# Swapping side chains on a minibinder for an Anaplasma protein

The target is an endonuclease/exonuclease/phosphatase family protein from Anaplasma phagocytophilum, possibly just one domain of it. The starting design is a 64-residue minibinder.

Target sequence: MIRVITWNVNSIRKRIEHLCSVLSEHSIDVAMLQEIKCTNEQFPFVELEALGYKCYVHGQKSRNGVAIISKLPVVEVVSCSVFDEGKELESAGSYSSEESRYIECTLECAGNKKIRVVSVYVPNGQEVESETFFYKLKFLEHLKDRLLNIMKTED

Starting design: DDRGRIYFLVTLPDEDGTTRAAARDPGAKEFEPVFEAPADLVLFSIELKNGKITVIPKILPVPN

Co-folded model of the target and the binder:
Amino acid sequence: MIRVITWNVNSIRKRIEHLCSVLSEHSIDVAMLQEIKCTNEQFPFVELEALGYKCYVHGQKSRNGVAIISKLPVVEVVSCSVFDEGKELESAGSYSSEESRYIECTLECAGNKKIRVVSVYVPNGQEVESETFFYKLKFLEHLKDRLLNIMKTED
Amino acid sequence: DDRGRIYFLVTLPDEDGTTRAAARDPGAKEFEPVFEAPADLVLFSIELKNGKITVIPKILPVPN
Repeated sequence: MIRVITWNVNSIRKRIEHLCSVLSEHSIDVAMLQEIKCTNEQFPFVELEALGYKCYVHGQKSRNGVAIISKLPVVEVVSCSVFDEGKELESAGSYSSEESRYIECTLECAGNKKIRVVSVYVPNGQEVESETFFYKLKFLEHLKDRLLNIMKTED
Repeated sequence: DDRGRIYFLVTLPDEDGTTRAAARDPGAKEFEPVFEAPADLVLFSIELKNGKITVIPKILPVPN
């Protein structure tokens, strides 16, 4: 049994004590966090490492940011923009390829099994046909392409 | 056995407060949806057995 949480923390620095309580209470193996709202340097590694977790952080200043926190051995970590794969799609929205919304880890489990966990903080589309709505649609298209490509390389 | 094969869990928390998740057995063509609801904190209890991923989601209360 592997216990994984996803949590939109709305600032990890405000929620670190709550996070530690949840991790202990539910015996969490992996936590996927969104809205950490800090840079990699500001992330509270020490508190989580003291509990036996390794932290993999894709932060940015003041906005967004994703992280994976794991007690399971990590074989691979990928943090990137969904748009970084060289695909030729026009970025027309207020959101850019530099937003910290995607993180992926491959973890080792009992019996030499592996699980890949992907945390994607999906942008709000707001009103139909708004600039942010079209950005969300483009974001989702790129995400689909990335996941399909990953599955092909695993086969 | 499934040595070296990879199970998949994708979580898609949305800025609008809806969390979606999907999972995939090794070698499967498609992801299977396993969760969709308004939630900020969700626990997935996962079992990997006989080439199948089993996911049991549960919404947890957000601490004060």

The binder sits against the target by strand pairing. Its first strand makes backbone hydrogen bonds along target residues Lys114 to Val122, while its fourth follows the target from Ile2 to Thr6. Binder side chains also reach a target helix carrying Leu147, Met151 and Glu154, and the binder's tail rests near target His18.

All structures and binding changes here are computed by a model, not measured. Each trial applies one or more swaps to the best design so far, the incumbent.

## Trial 1: I6T and T11V

Binder Ile6 lies against target Lys114, Ile115, Arg116 and Glu154. Binder Thr11 touches target Met32 and hydrogen-bonds to the backbone of Val118. One would expect the double variant to bind more tightly than the starting design, and it becomes the incumbent.

The binder's new Thr6 hydrogen-bonds to target Glu154, while Val11 keeps the strand pairing and touches target Thr6 and Met32. A hydroxyl plausibly suits the charged patch and a methyl the greasier one, but neither swap can be credited alone.

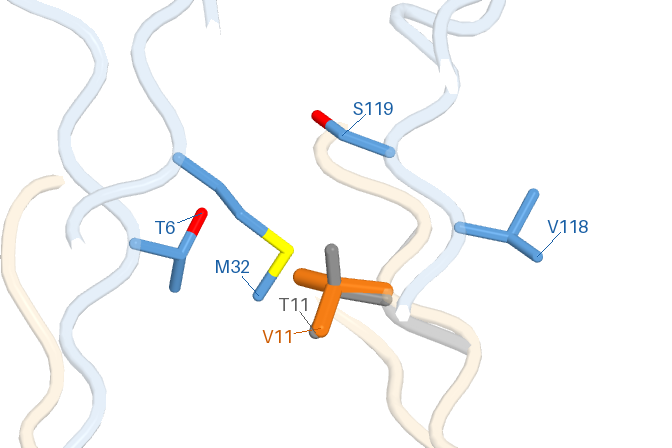
T11V, with the old side chain in gray, the new one in orange, and target Thr6, Met32, Val118 and Ser119 in blue. In every panel, a dashed line is a polar contact in that particular model; a bond that most other predictions lack is treated as absent in the text.

## Trial 2: F44Y and P63E

Binder Phe44 rests on target Thr6, and Pro63 nestles against target Trp7, His18 and Val22. Per the model, these swaps probably impair recognition of the target, so the incumbent stays.

Tyr44 adds contact with target Val4, but Glu63 only grazes His18, and binder Asn64 loses its hydrogen bond there. A loosened tail is a likely cause, though the tyrosine may contribute.

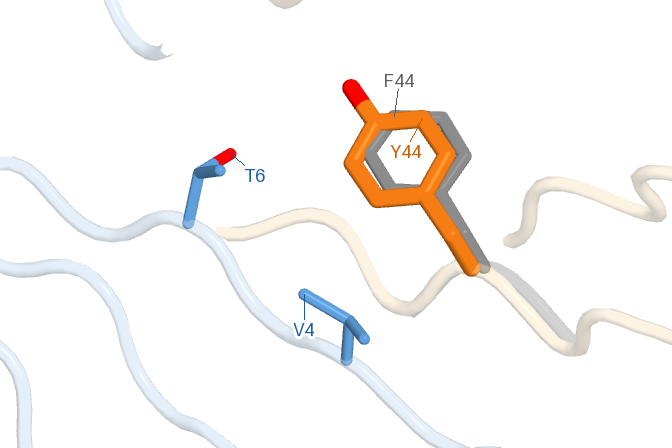
F44Y beside target Val4 and Thr6.

## Trial 3: R5D and L41F

Binder Arg5, in a loop, brushes target Lys113 and Lys114. Leu41, on the fourth strand, leans on target Ile5 and Trp7. Given both swaps, the model would expect diminished binding, and they are dropped.

Asp5 remains peripheral, while Phe41 keeps leucine's partners and also reaches target Val22. The larger ring may shift the strand, which loses contacts farther along, but its effect cannot be separated from the charge reversal.

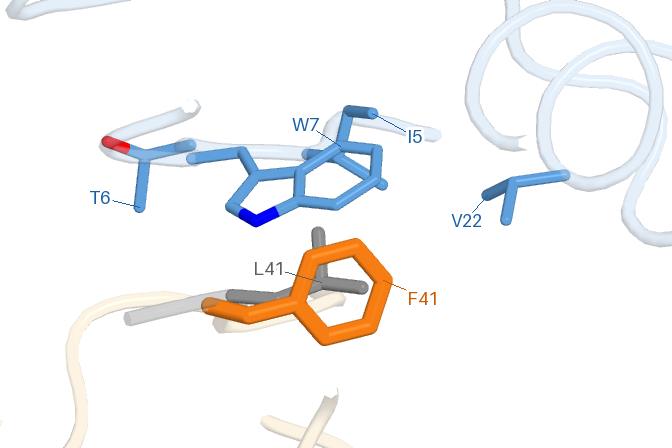
L41F with target Ile5, Thr6, Trp7 and Val22.

## Trial 4: L41T

Here binder Leu41, against target Ile5 and Trp7, changes alone. The model's call for L41T is that binding is down, so leucine stays.

Threonine touches both residues and even hydrogen-bonds to Trp7. That bond apparently fails to repay the loss of nonpolar bulk on a hydrophobic patch.

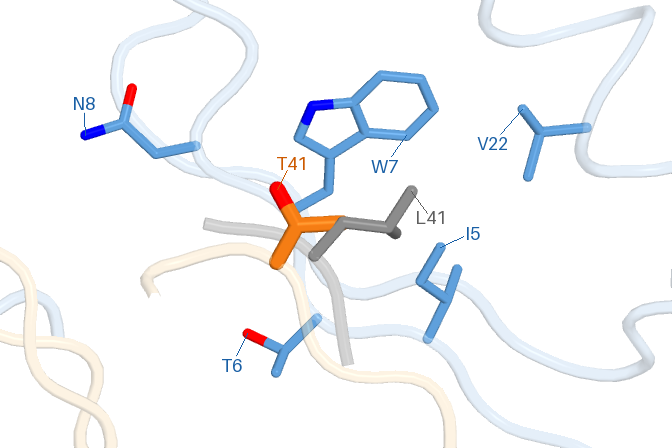
L41T with target Ile5, Trp7, Asn8 and Val22.

## Trial 5: S45E

Binder Ser45, on the fourth strand, makes only glancing contact with target Met1, Ile2 and Arg3. One would expect the S45E variant to bind more tightly than the incumbent, which it replaces.

Glu45 lies along target Met1 and Arg3 and forms a salt bridge with the arginine. Longer reach and complementary charge probably explain the gain.

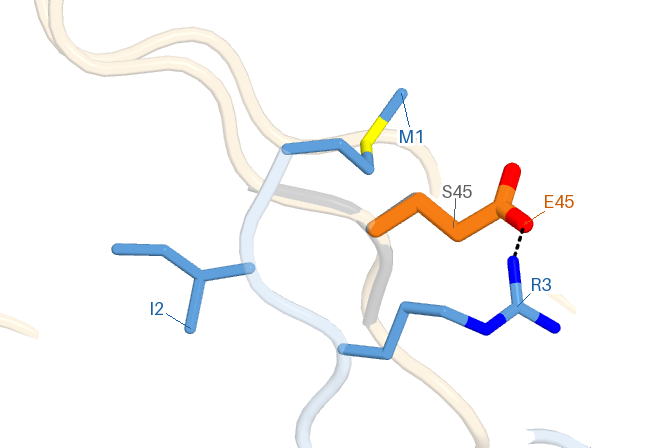
S45E beside target Met1, Ile2 and Arg3.

## Trial 6: L9A

Binder Leu9, midway along the first strand, makes backbone hydrogen bonds with target Arg116 and Val118. Per the model, L9A probably impairs recognition severely, and it is discarded.

Alanine keeps those bonds, so the local contacts do not explain the drop. Leucine may fill hydrophobic space that a methyl leaves empty. The binder's opening loop also loses contacts with target Asn112 and Lys113.

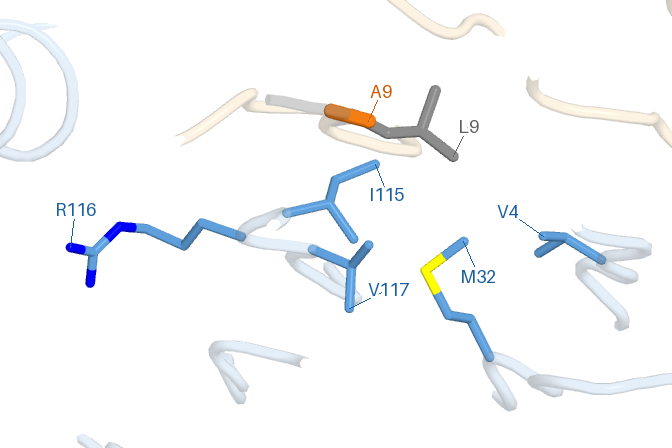
L9A among target Val4, Met32, Ile115, Arg116 and Val117.

## Trial 7: L48I

Binder Leu48, on the fourth strand, touches target Ile2, Cys109, Lys113 and Ile115. Given L48I, the model would expect essentially unaltered binding, so the incumbent stands.

Isoleucine still meets Lys113 and Ile115 but gives up Ile2, Cys109 and a backbone hydrogen bond to Lys113. Those interactions seem dispensable.

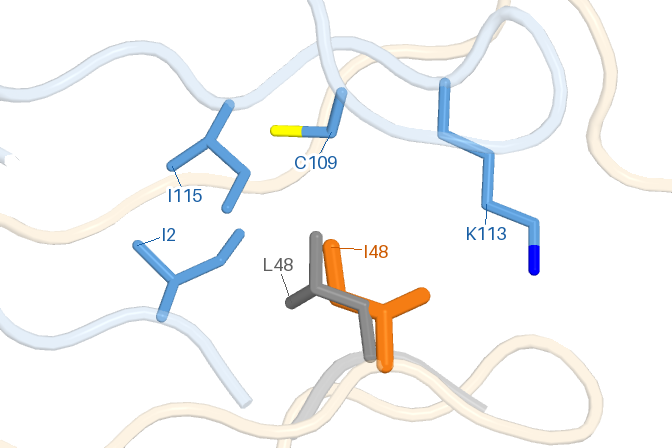
L48I with target Ile2, Cys109, Lys113 and Ile115.

## Trial 8: D14S

Binder Asp14, at the end of the first strand, touches target Val122 and forms a salt bridge with Lys136. The prediction for D14S is that binding is about flat, and aspartate is retained.

Serine hardly reaches the target, while binder Glu15 gains a hydrogen bond to target Tyr95. That may compensate, or the lost bridge may be redundant, since binder Asp16 also pairs with Lys136.

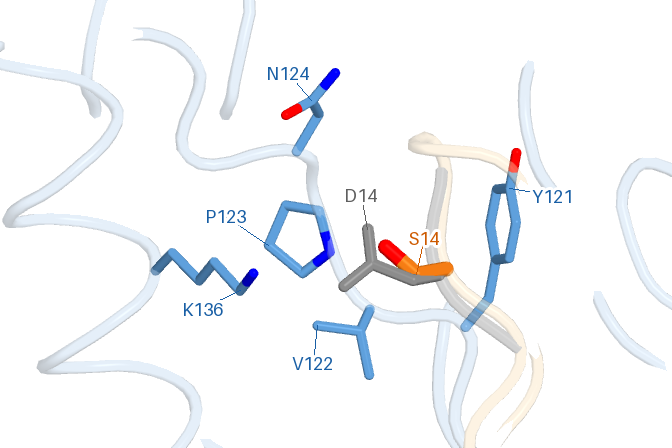
D14S near target Tyr121, Val122, Pro123 and Lys136.

## Trial 9: L41I

Binder Leu41, resting on target Ile5 and Trp7, becomes its isomer. One would expect the L41I variant to bind about as tightly as the incumbent, which stays.

Isoleucine holds on to Trp7 but loses Ile5. It branches as threonine does, so their different outcomes suggest that nonpolar bulk matters more here than exact shape.

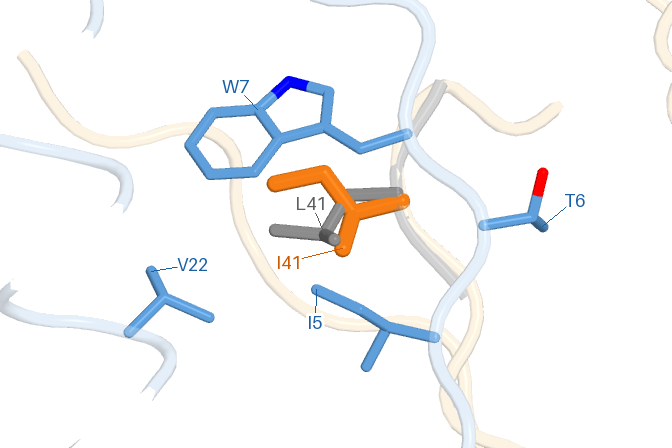
L41I with target Ile5, Thr6, Trp7 and Val22.

## Trial 10: R3S

Binder Arg3, in the opening loop, skims target Gly111 and Asn112. Per the model, R3S probably leaves recognition intact, and it is not carried forward.

Serine makes a hydrogen bond to Asn112. At the rim of the interface, such a bond may be worth little more than one to water.

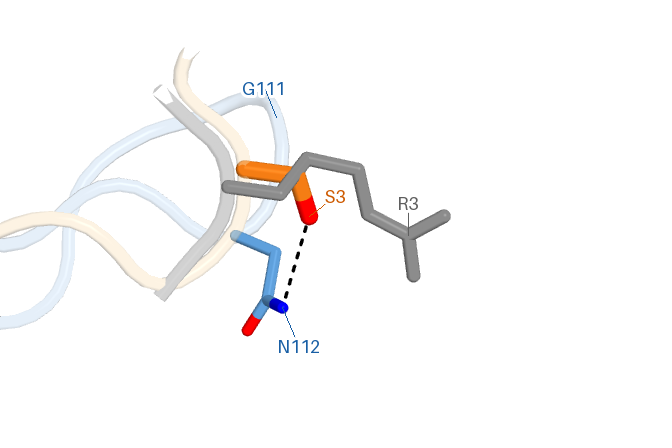
R3S beside target Gly111 and Asn112.

## Trial 11: V11Y and E45R

Binder Val11 sits against target Thr6 and Met32, and Glu45 pairs with target Arg3. Given these swaps, the model would expect greatly diminished binding. Neither is kept.

Tyr11 trades target Thr6 for Val4 and Val117, while Arg45 puts a positive charge beside target Arg3. Repulsion in place of a salt bridge is a likely cost, and the ring may crowd its site, but their shares are unknown.

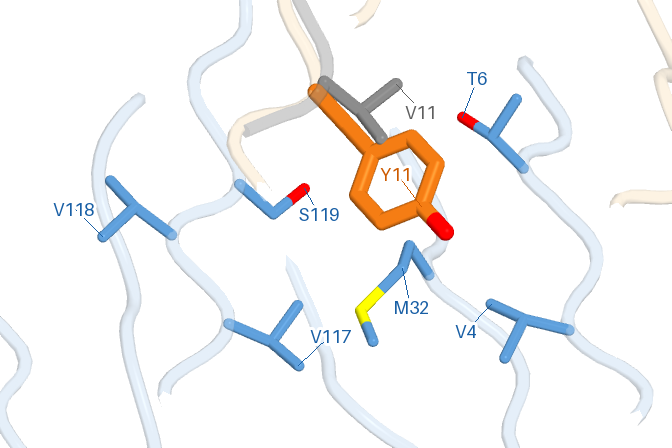
V11Y among target Val4, Thr6, Met32 and Val117.

## Trial 12: V42E

Binder Val42 meets target Thr6 through both backbone and side chain. The model's call for V42E is that binding is sharply down, so valine stays.

Glutamate keeps the backbone bond but loses the side-chain contact, and binder Leu43, Phe44 and Ile46 shed contacts too. Replacing a compact, strand-favoring residue with a flexible, charged one probably unsettles this stretch.

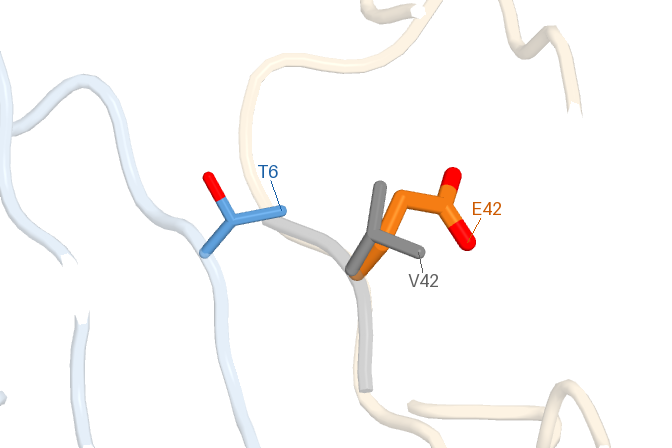
V42E beside target Thr6.

## Trial 13: L48V

This swap shortens binder Leu48, which reaches target Ile2, Cys109, Lys113 and Ile115. One would expect the variant to bind about as tightly as the incumbent, so leucine remains.

Valine retains the Ile115 contact and the backbone bond to Lys113. Together with L48I, this suggests that several aliphatic shapes serve here.

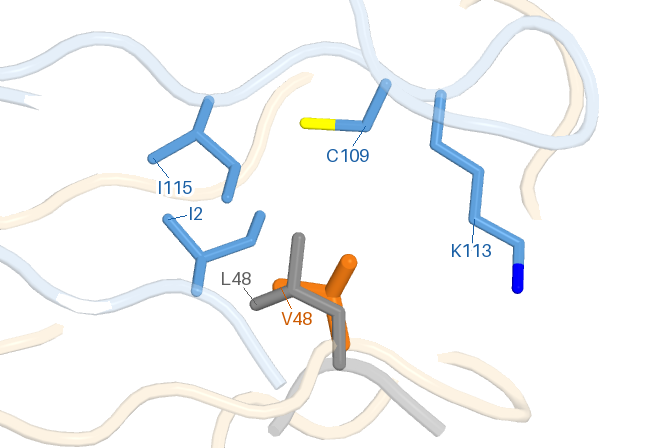
L48V with target Ile2, Cys109, Lys113 and Ile115.

## Trial 14: F31L

Binder Phe31 extends from a loop to target Met151. Per the model, F31L probably leaves recognition much as it is, and the incumbent holds.

Leucine also rests on Met151, so this nonpolar contact seems not to need an aromatic ring.

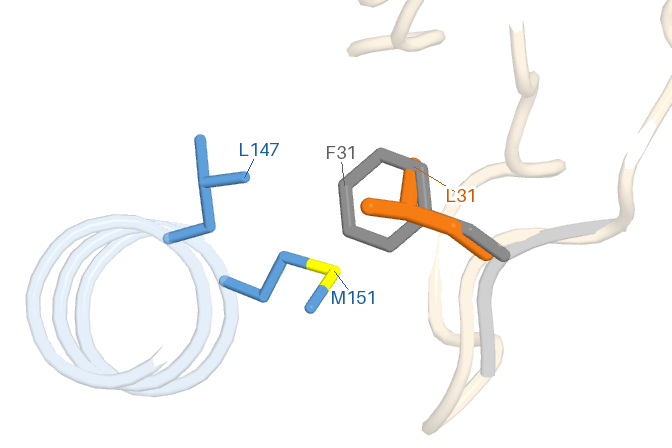
F31L near target Leu147 and Met151.

## Trial 15: L41E

Binder Leu41, the partner of target Ile5 and Trp7, now becomes an acid. Given L41E, the model would expect much diminished binding, and the swap is dropped.

Glu41 keeps only Trp7, and binder Leu43 loses target Arg3 and Ile5. Isoleucine also loses Ile5 without apparent cost, so the likelier problem is a charge on a hydrophobic surface.

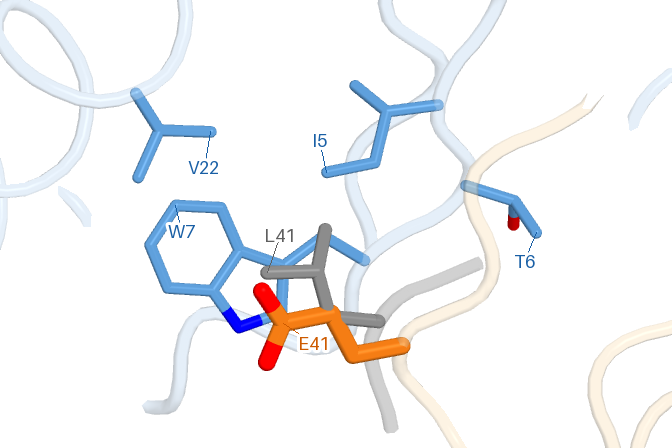
L41E with target Ile5, Thr6, Trp7 and Val22.

## Trial 16: R24D and L43I

Binder Arg24, on the second strand, touches target Met151 and forms a salt bridge with Asp155. Binder Leu43 lies on target Arg3 and Ile5. The prediction for this pair is that binding is far down, so the incumbent stays.

Asp24 loses the bridge and scarcely reaches Met151, while Ile43 keeps leucine's partners and adds target Ile28. Reversing a charge near an acidic patch looks the likelier cause, though neither swap is tested alone.

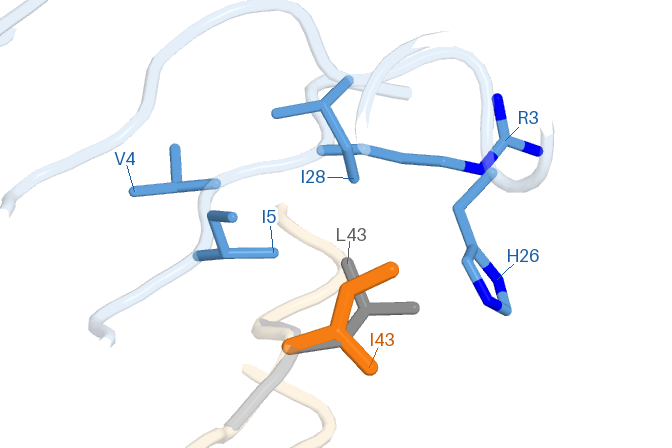
L43I among target Arg3, Ile5, His26 and Ile28.

## The final design: I6T, T11V and S45E

The best design is the incumbent from trial 5, predicted to bind far better than the start, with a confidently modelled interface.

Final sequence: DDRGRTYFLVVLPDEDGTTRAAARDPGAKEFEPVFEAPADLVLFEIELKNGKITVIPKILPVPN

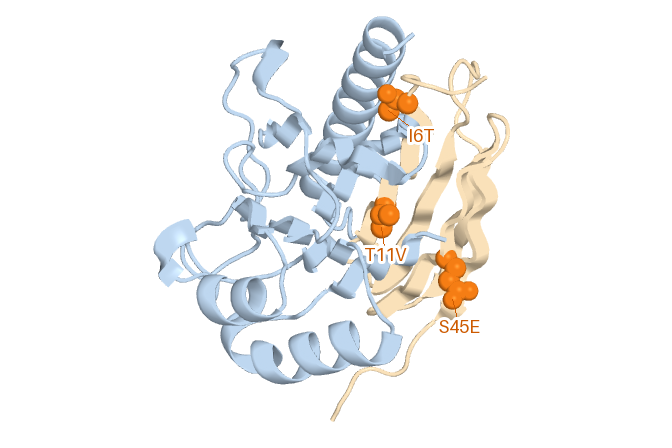
The final complex, with the target pale blue, the binder pale orange, and the I6T, T11V and S45E side chains as orange spheres.

## What this target wants

The predictions favor backbone pairing through the binder's first and fourth strands, supported by nonpolar side chains: leucine at 9, leucine or isoleucine at 41, and valine at 42. Binder Thr6 and Val11 are favored as a pair. Position 45 prefers glutamate opposite target Arg3, and, less certainly, position 24 prefers arginine near target Asp155. Binder positions 3 and 14 tolerate serine, while 31 and 48 accept other hydrophobic residues.

The predictions disfavor trimming position 9 to alanine, a polar residue at 41, and an acid at 41 or 42. Charge reversals at 24 and 45, aromatic rings at 11 and 41, and glutamate in place of Pro63 also look risky, though each appears only alongside another swap.